# Interface mutations in a minibinder against a sulfotransferase family protein

The starting design is a helical minibinder of 73 residues with no reliably predicted placement on its target, a sulfotransferase family protein from Alphaproteobacteria.

Target sequence: MTKPDKVFCIGFQKTGTSSMRDALQILGYRVKGVFGRELPLKDLRANFVNIGLGLAAEYDAVEDMPWPLMYKELDAHFPGAKFILTLRKTDKWYQSIAGHFGDNPYHIQQLTYGEDAPAPVGHEERYCSVYERHNSEVLAYFKDRPADLLVIELEKGDGWAKLGDFLGVPVPDGPFVRINSSKQRQSIPQRIVKRLNRMGMNLKTMDG

Starting design: GLRSVIDRMAAATTPRAFRFLAAELHHVIQTGPFTPRDREDLSAILFLYNTGNLSEEEAVRALQDLLRDMEAR

Here is the predicted structure of the unmutated complex.
Amino acid sequence: MTKPDKVFCIGFQKTGTSSMRDALQILGYRVKGVFGRELPLKDLRANFVNIGLGLAAEYDAVEDMPWPLMYKELDAHFPGAKFILTLRKTDKWYQSIAGHFGDNPYHIQQLTYGEDAPAPVGHEERYCSVYERHNSEVLAYFKDRPADLLVIELEKGDGWAKLGDFLGVPVPDGPFVRINSSKQRQSIPQRIVKRLNRMGMNLKTMDG
Amino acid sequence: GLRSVIDRMAAATTPRAFRFLAAELHHVIQTGPFTPRDREDLSAILFLYNTGNLSEEEAVRALQDLLRDMEAR
Repeated sequence: MTKPDKVFCIGFQKTGTSSMRDALQILGYRVKGVFGRELPLKDLRANFVNIGLGLAAEYDAVEDMPWPLMYKELDAHFPGAKFILTLRKTDKWYQSIAGHFGDNPYHIQQLTYGEDAPAPVGHEERYCSVYERHNSEVLAYFKDRPADLLVIELEKGDGWAKLGDFLGVPVPDGPFVRINSSKQRQSIPQRIVKRLNRMGMNLKTMDG
Repeated sequence: GLRSVIDRMAAATTPRAFRFLAAELHHVIQTGPFTPRDREDLSAILFLYNTGNLSEEEAVRALQDLLRDMEAR
């Protein structure tokens, strides 16, 4: 099988998009994340599709907002692209987005959830409704194209095996990348190295 | 909890099952009520497995050994 040239992650923010970025980077994809934060809402609404199509031509993969809002345009413009829908249980998703953004307003939230819902705190019903509608619409859109859409639920243990099978590529052994795990290097305590070596595991000292 | 995930890792019969349980272990380590030192030690063993420095069998033995000490306190 040939590695796909374009991989578009179209799950909403706070569904494990950072883990997907890190995993795709490990697999050799150049990944473009969030864009349009700096634009006023009027400019973002008018232009995000055209800006996104230009960015998607320059990168191999995408994730985070506002990419999910333009999955049909990505599909039409990039024949042969593969799509990944990251999912979480709706209540867990809302707790995550509310904890992350609080009551701080953002233009991307206004674009996604409505101009009158610029932050998740105080707008639970709206945020959950929009989230669920997006997921349902993506599933319906790809209903007859199962080879083009991967559904991943990281909290249920989906990871490397499911991703590797979908993309047709070898993947690392071991657990899937956690949000921000690639940026947090674990120092191995010498007490653990010595403990494991006494058990016969022959670990090298971790000098740095 | 922690004992349950480790016991299931020891009983896993396929690499896919083991990888799933290792991901669950990571979540348990990050969210459980562990002291900072115990969290660091558990995370170190999982990191050594993830980087190819421990086999599945070695990771299970290491986790079981550490869990035994934790439960003895």

All structures here are predicted, and every outcome is computed from the modelled interface rather than measured. Each trial mutates the working design, the best so far. Residues belong to the binder unless labelled as the target's.

## Trial 1

Q30T in helix 2, L46I and L48M in helix 3, and E58N in helix 4 replace residues with no assignable contacts. The modelled interaction is essentially unchanged. These mostly conservative mutations leave the placement unresolved and are not kept.

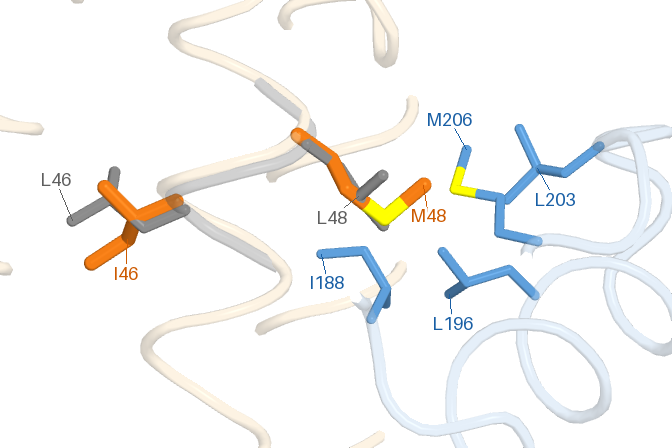
L48M and L46I near target I188 and L196, with old side chains overlaid in gray, new ones in orange and target residues in blue. Only one of the repeated predictions is pictured each time, with dashes for its possible hydrogen bonds; the text counts only contacts that most of the models share.

## Trial 2

E40Q, L48F, L54R and D65N alter the same unplaced design, removing two acids, enlarging a leucine and charging the loop after helix 3. The set is computed to be unfavorable and is dropped. Neither design docks reliably, so contacts cannot explain why.

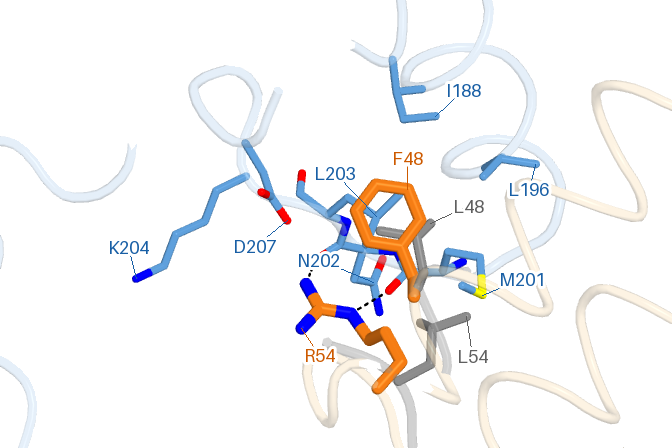
L48F and L54R overlaid near target I188, L196 and L203.

## Trial 3

F47S and N50V in helix 3 accompany E58S, again at positions without known partners. The modelled interaction gets much stronger, and this becomes the working design. A defined pose appears: S47 hydrogen-bonds to target N180, V50 rests against target Q25 and I179, and S58 meets target M201. Less bulk at 47 and a nonpolar group at 50 may let helix 3 settle, although no mutation is isolated.

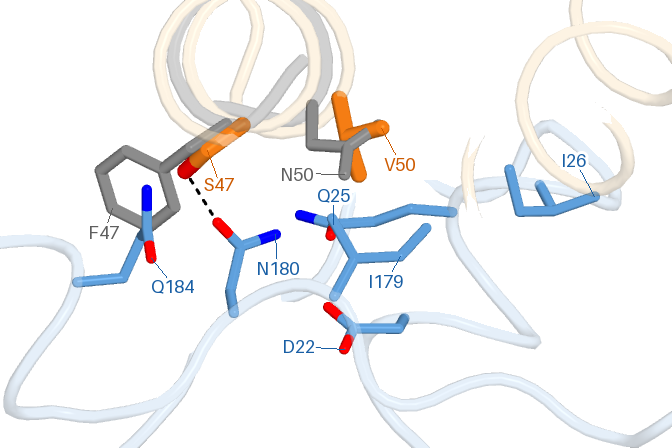
N50V and F47S overlaid near target Q25, I179 and N180.

## Trial 4

F20I removes a helix 2 ring lying against target I26, L27 and P170 to P172. S47I removes the hydroxyl beside target N180, and L54M changes a loop contact with target L196 and L203. Together they are predicted to destabilize the complex greatly. The pose becomes uncertain, perhaps because aromatic packing and a hydrogen bond go at once.

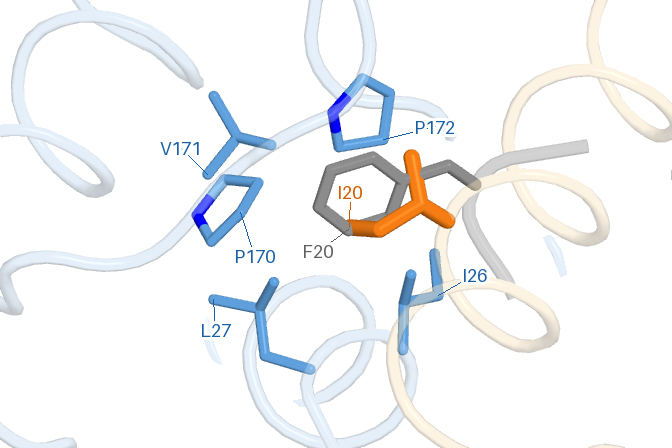
F20I beside target I26, L27 and V171.

## Trial 5

A22I and N53H change residues that graze target I26 and L203, respectively. H26V replaces a helix 2 histidine that contacts target V177 and I179 and bonds to the target R178 backbone. The result is computed to be strongly unfavorable. No dependable placement remains, possibly in part because valine cannot make that hydrogen bond.

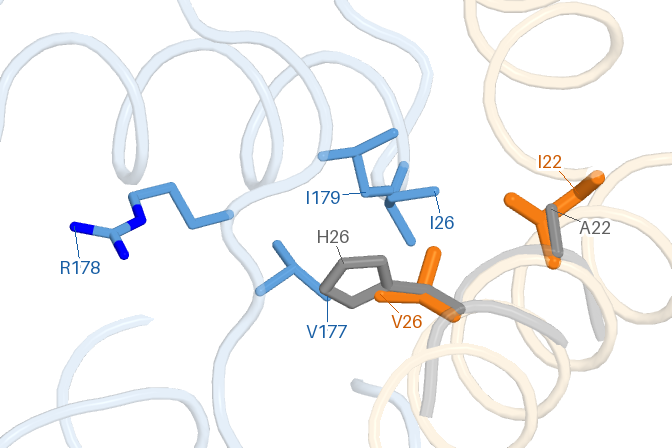
H26V and A22I overlaid near target I26, R178 and I179.

## Trial 6

F20L and V50Q alter nonpolar contacts around target I26 and Q25, while D65N and D69S neutralize helix 4 acids paired with target R195. The modelled interaction gets much weaker. In a shifted pose, Q50 bonds to the backbone of target Q25 and V31, but L20 only brushes target V169. N65 keeps a hydrogen bond to target R195, probably a poor substitute for the lost salt bridges.

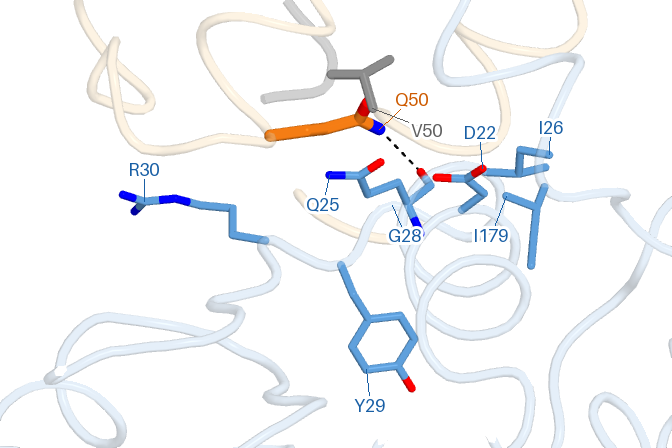
V50Q beside target Q25, Y29 and R30.

## Trial 7

L46R replaces a leucine touching target I179, E56K reverses a charge with no steady partner, and S58Q lengthens the residue against target M201. The combination is computed to be favorable and is carried forward. The binder shifts: R46 hydrogen-bonds to the backbone of target Q25 and I26, R19 gains a salt bridge with target D5, and Q58 stays on target M201. Arginine suits the exposed carbonyls at a helix end, which plausibly contributes here.

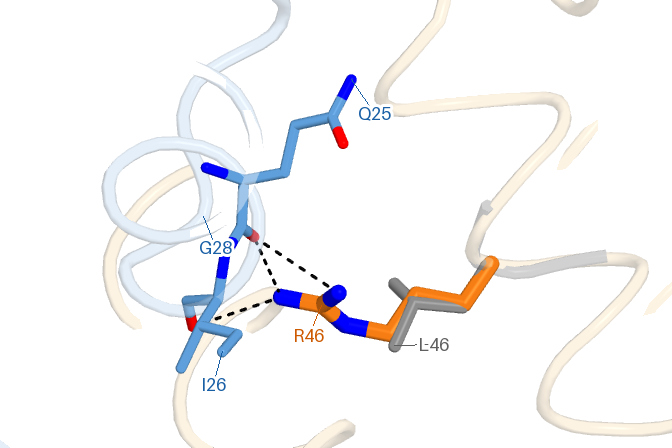
L46R overlaid near target Q25, I26 and G28.

## Trial 8

R16W and S47K replace residues that lightly touch target D5 and I188, respectively, and S43A changes one without a lasting contact. The predicted effect is about neutral, so the working design stands. W16 meets target K3, and K47 bonds to target Q25 while lying along target I188. Loss of the bridge from R19 to target D5 may offset these gains.

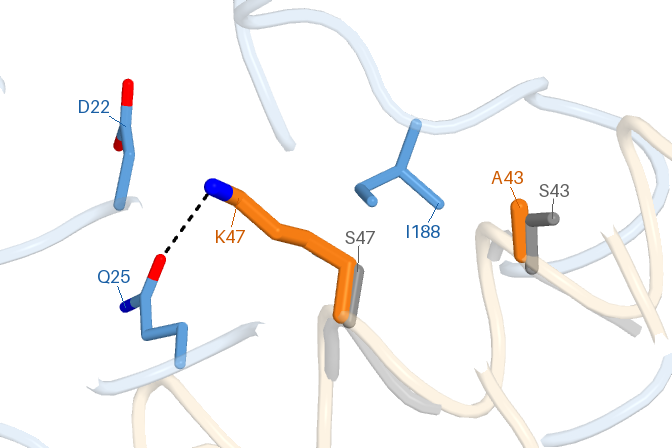
S47K and S43A with target D22, Q25 and I188.

## Trial 9

A44F enlarges an alanine facing target I188 and I192. Y49R and L54F change residues whose backbones bond to target R30, and L66M alters a marginal contact with target R195. These mutations are predicted to destabilize the complex severely. The binder loses its defined position; a ring at 44 may crowd the interface, though the other mutations could also be responsible.

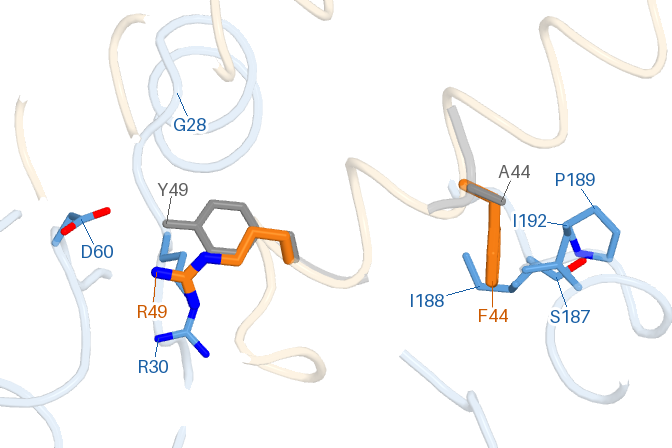
A44F and Y49R overlaid near target R30, I188 and I192.

## Trial 10

R37E reverses a positive charge beside target R191, and T51H enlarges a residue skimming target Q25, V31 and Y59. L54H and Q58V both change contacts with target M201. The modelled interaction gets far weaker, and the pose is unresolved. Any relief of charge repulsion may be outweighed by placing polar H54 against a hydrophobic patch.

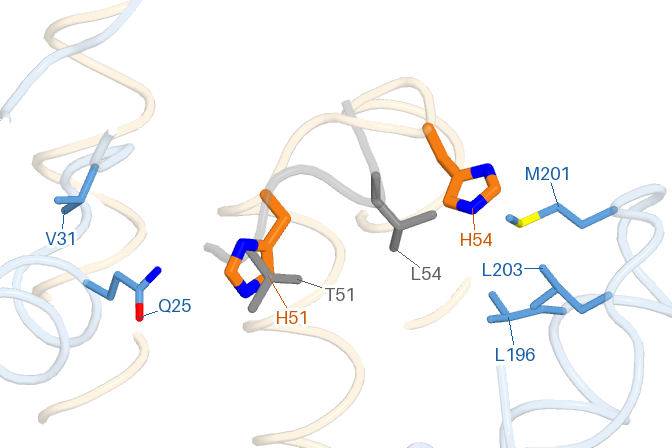
L54H and T51H near target V31, L196 and M201.

## Trial 11

L48M changes a contact with target I188 and M206, V50L enlarges the valine against target Q25 and Y29, and L54R replaces the leucine on target L196, M201 and L203. The set is computed to be highly unfavorable. Docking becomes unreliable, plausibly because burying arginine is costly or leucine fits poorly at 50.

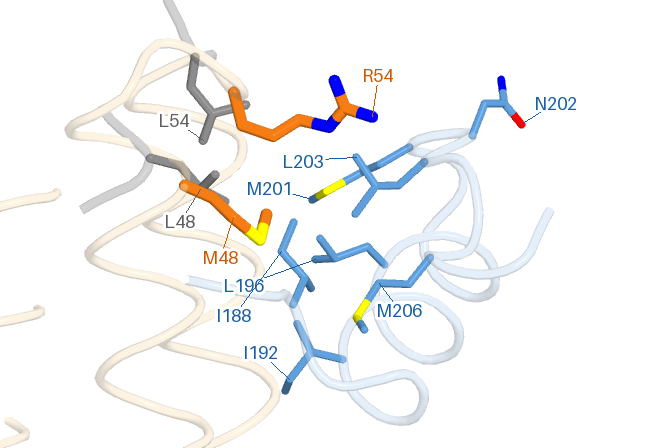
L54R and L48M near target I188, L196 and L203.

## Trial 12

A22D and A62H enlarge alanines against target G28 and L196, respectively, and L48F puts a ring where leucine meets target I188 and M206. The modelled interaction weakens sharply. No clear pose survives, suggesting limited room at one or more of these sites.

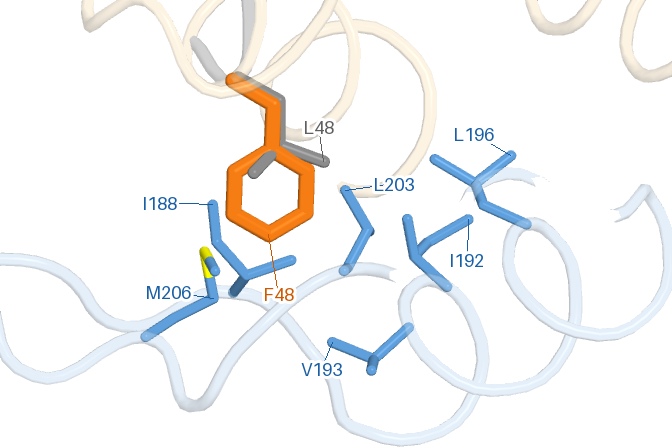
L48F overlaid near target I188, I192 and M206.

## Trial 13

R19Y replaces the arginine paired with target D5, R37L removes the charge beside target R191, and L48M again alters the contact with target I188 and M206. The outcome is computed to be strongly unfavorable. Y19 moves to target K3 and D60, L37 stays on target R191, and M48 also reaches target L196. The added packing apparently cannot repay the lost salt bridge and contacts around target G28 and Y29.

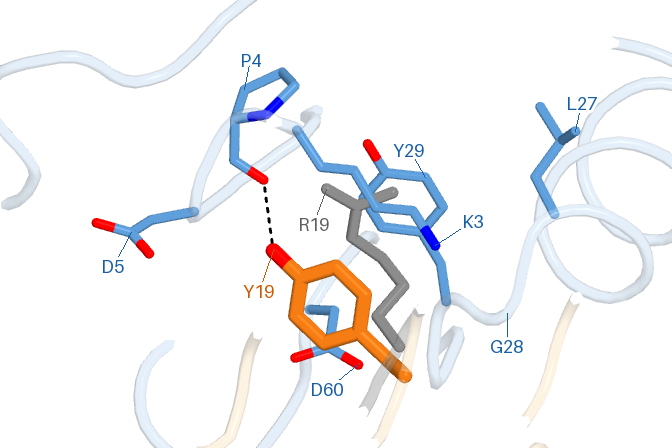
R19Y near target K3, D5 and D60.

## Trial 14

R16W, S43A and S47K return, now with F20P in helix 2. R16 and S47 only skim target D5 and I188, while F20 and S43 have no steady partner in this pose. The set is predicted to stabilize the complex and becomes the working design. W16 lies against target T2 and D5, and K47 again engages target Q25 and I188. R19 keeps its salt bridge and adds a bond to the target L27 backbone. Only F20P distinguishes this from trial 8, yet P20 makes no steady contact; it may reshape helix 2 to position its neighbors.

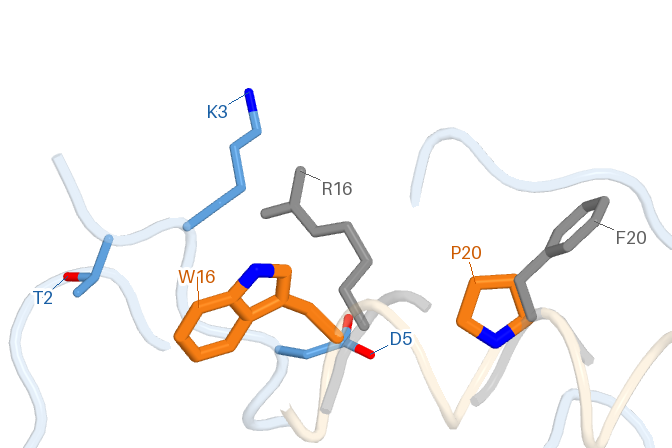
R16W and F20P with target T2, K3 and D5.

## Trial 15

R19I and K47G remove side chains bonded to target D5 and Q25, respectively, and A62L adds bulk against target L196. The modelled interaction gets much weaker. The binder can no longer be placed reliably, consistent with lost polar anchors or crowding at helix 4.

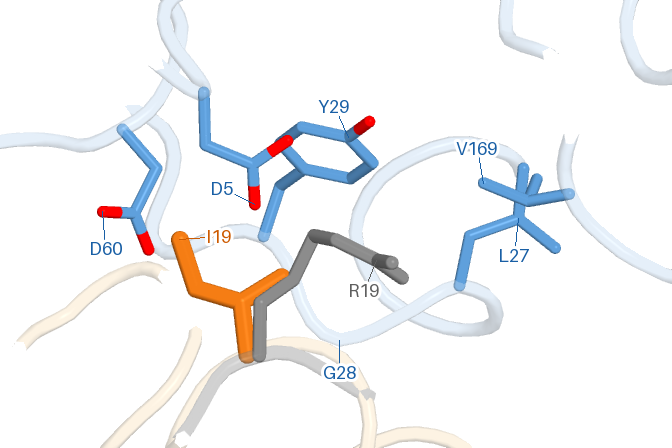
R19I overlaid near target D5, L27 and Y29.

## Trial 16

P15E introduces an acid near target D5 and D60, and V50Y enlarges the contact with target Q25 and Y29. R61M and D69W replace residues bonded to the target's M199 backbone and R195, respectively. They are predicted to destabilize the complex greatly. The pose is indeterminate, and repulsion, crowding and lost polar bonds are all possible causes.

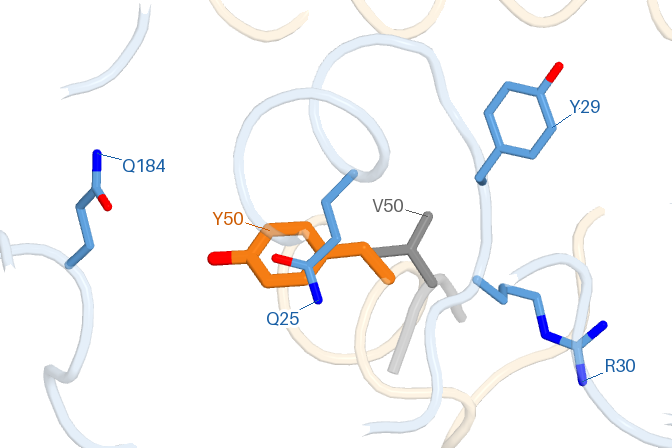
V50Y near target Q25, Y29 and R30.

## Trial 17

R19V and K47Q neutralize the partners of target D5 and Q25. L48V shortens a contact with target I188 and L203, and Y49N removes the ring against target R30. The combination is computed to be very unfavorable. V19 and Q47 retain packing but lose their polar bonds, V48 no longer reaches target L203, and N49 preserves the backbone bond to target R30. The shorter side chains probably fall short of useful partners.

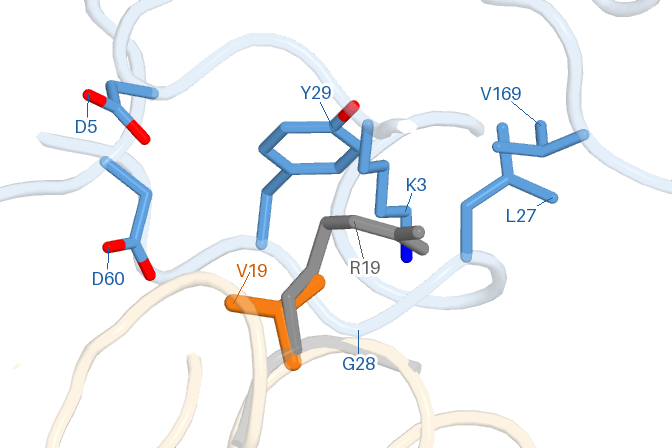
R19V near target D5, G28 and Y29.

## The final design and the target's preferences

The best design comes from trial 14, with a modelled interaction far stronger than the starting design's and a confidently predicted interface. It carries R16W, F20P, S43A, L46R, F47K, N50V, E56K and E58Q.

Final design: GLRSVIDRMAAATTPWAFRPLAAELHHVIQTGPFTPRDREDLAAIRKLYVTGNLSKEQAVRALQDLLRDMEAR

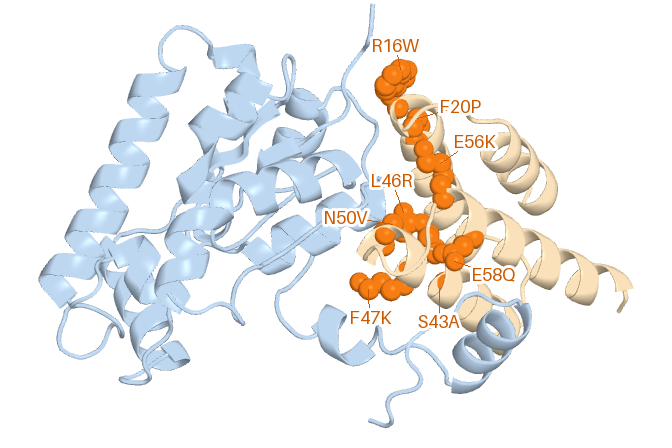
The final complex, with the target pale blue, the binder pale orange and side chains that differ from the start as orange spheres.

The predictions favor long, basic side chains along the target's N-terminal region: R19 for target D5, R46 for the backbone of target Q25 and I26, and K47 for target Q25. Proline at 20 helps in the company of W16, A43 and K47. Acids suit the target's arginines, with E40 and D41 at target R191, and D65 and D69 at target R195.

Between these anchors, the models favor modest nonpolar residues: L48 and L54 on the patch formed by target I188, L196, M201 and L203, V50 against target Q25 and Y29, and alanines at 22, 44 and 62. Although the evidence comes from grouped mutations, it argues against enlarging those alanines or V50, replacing either leucine, and removing the charges at 19, 65 and 69.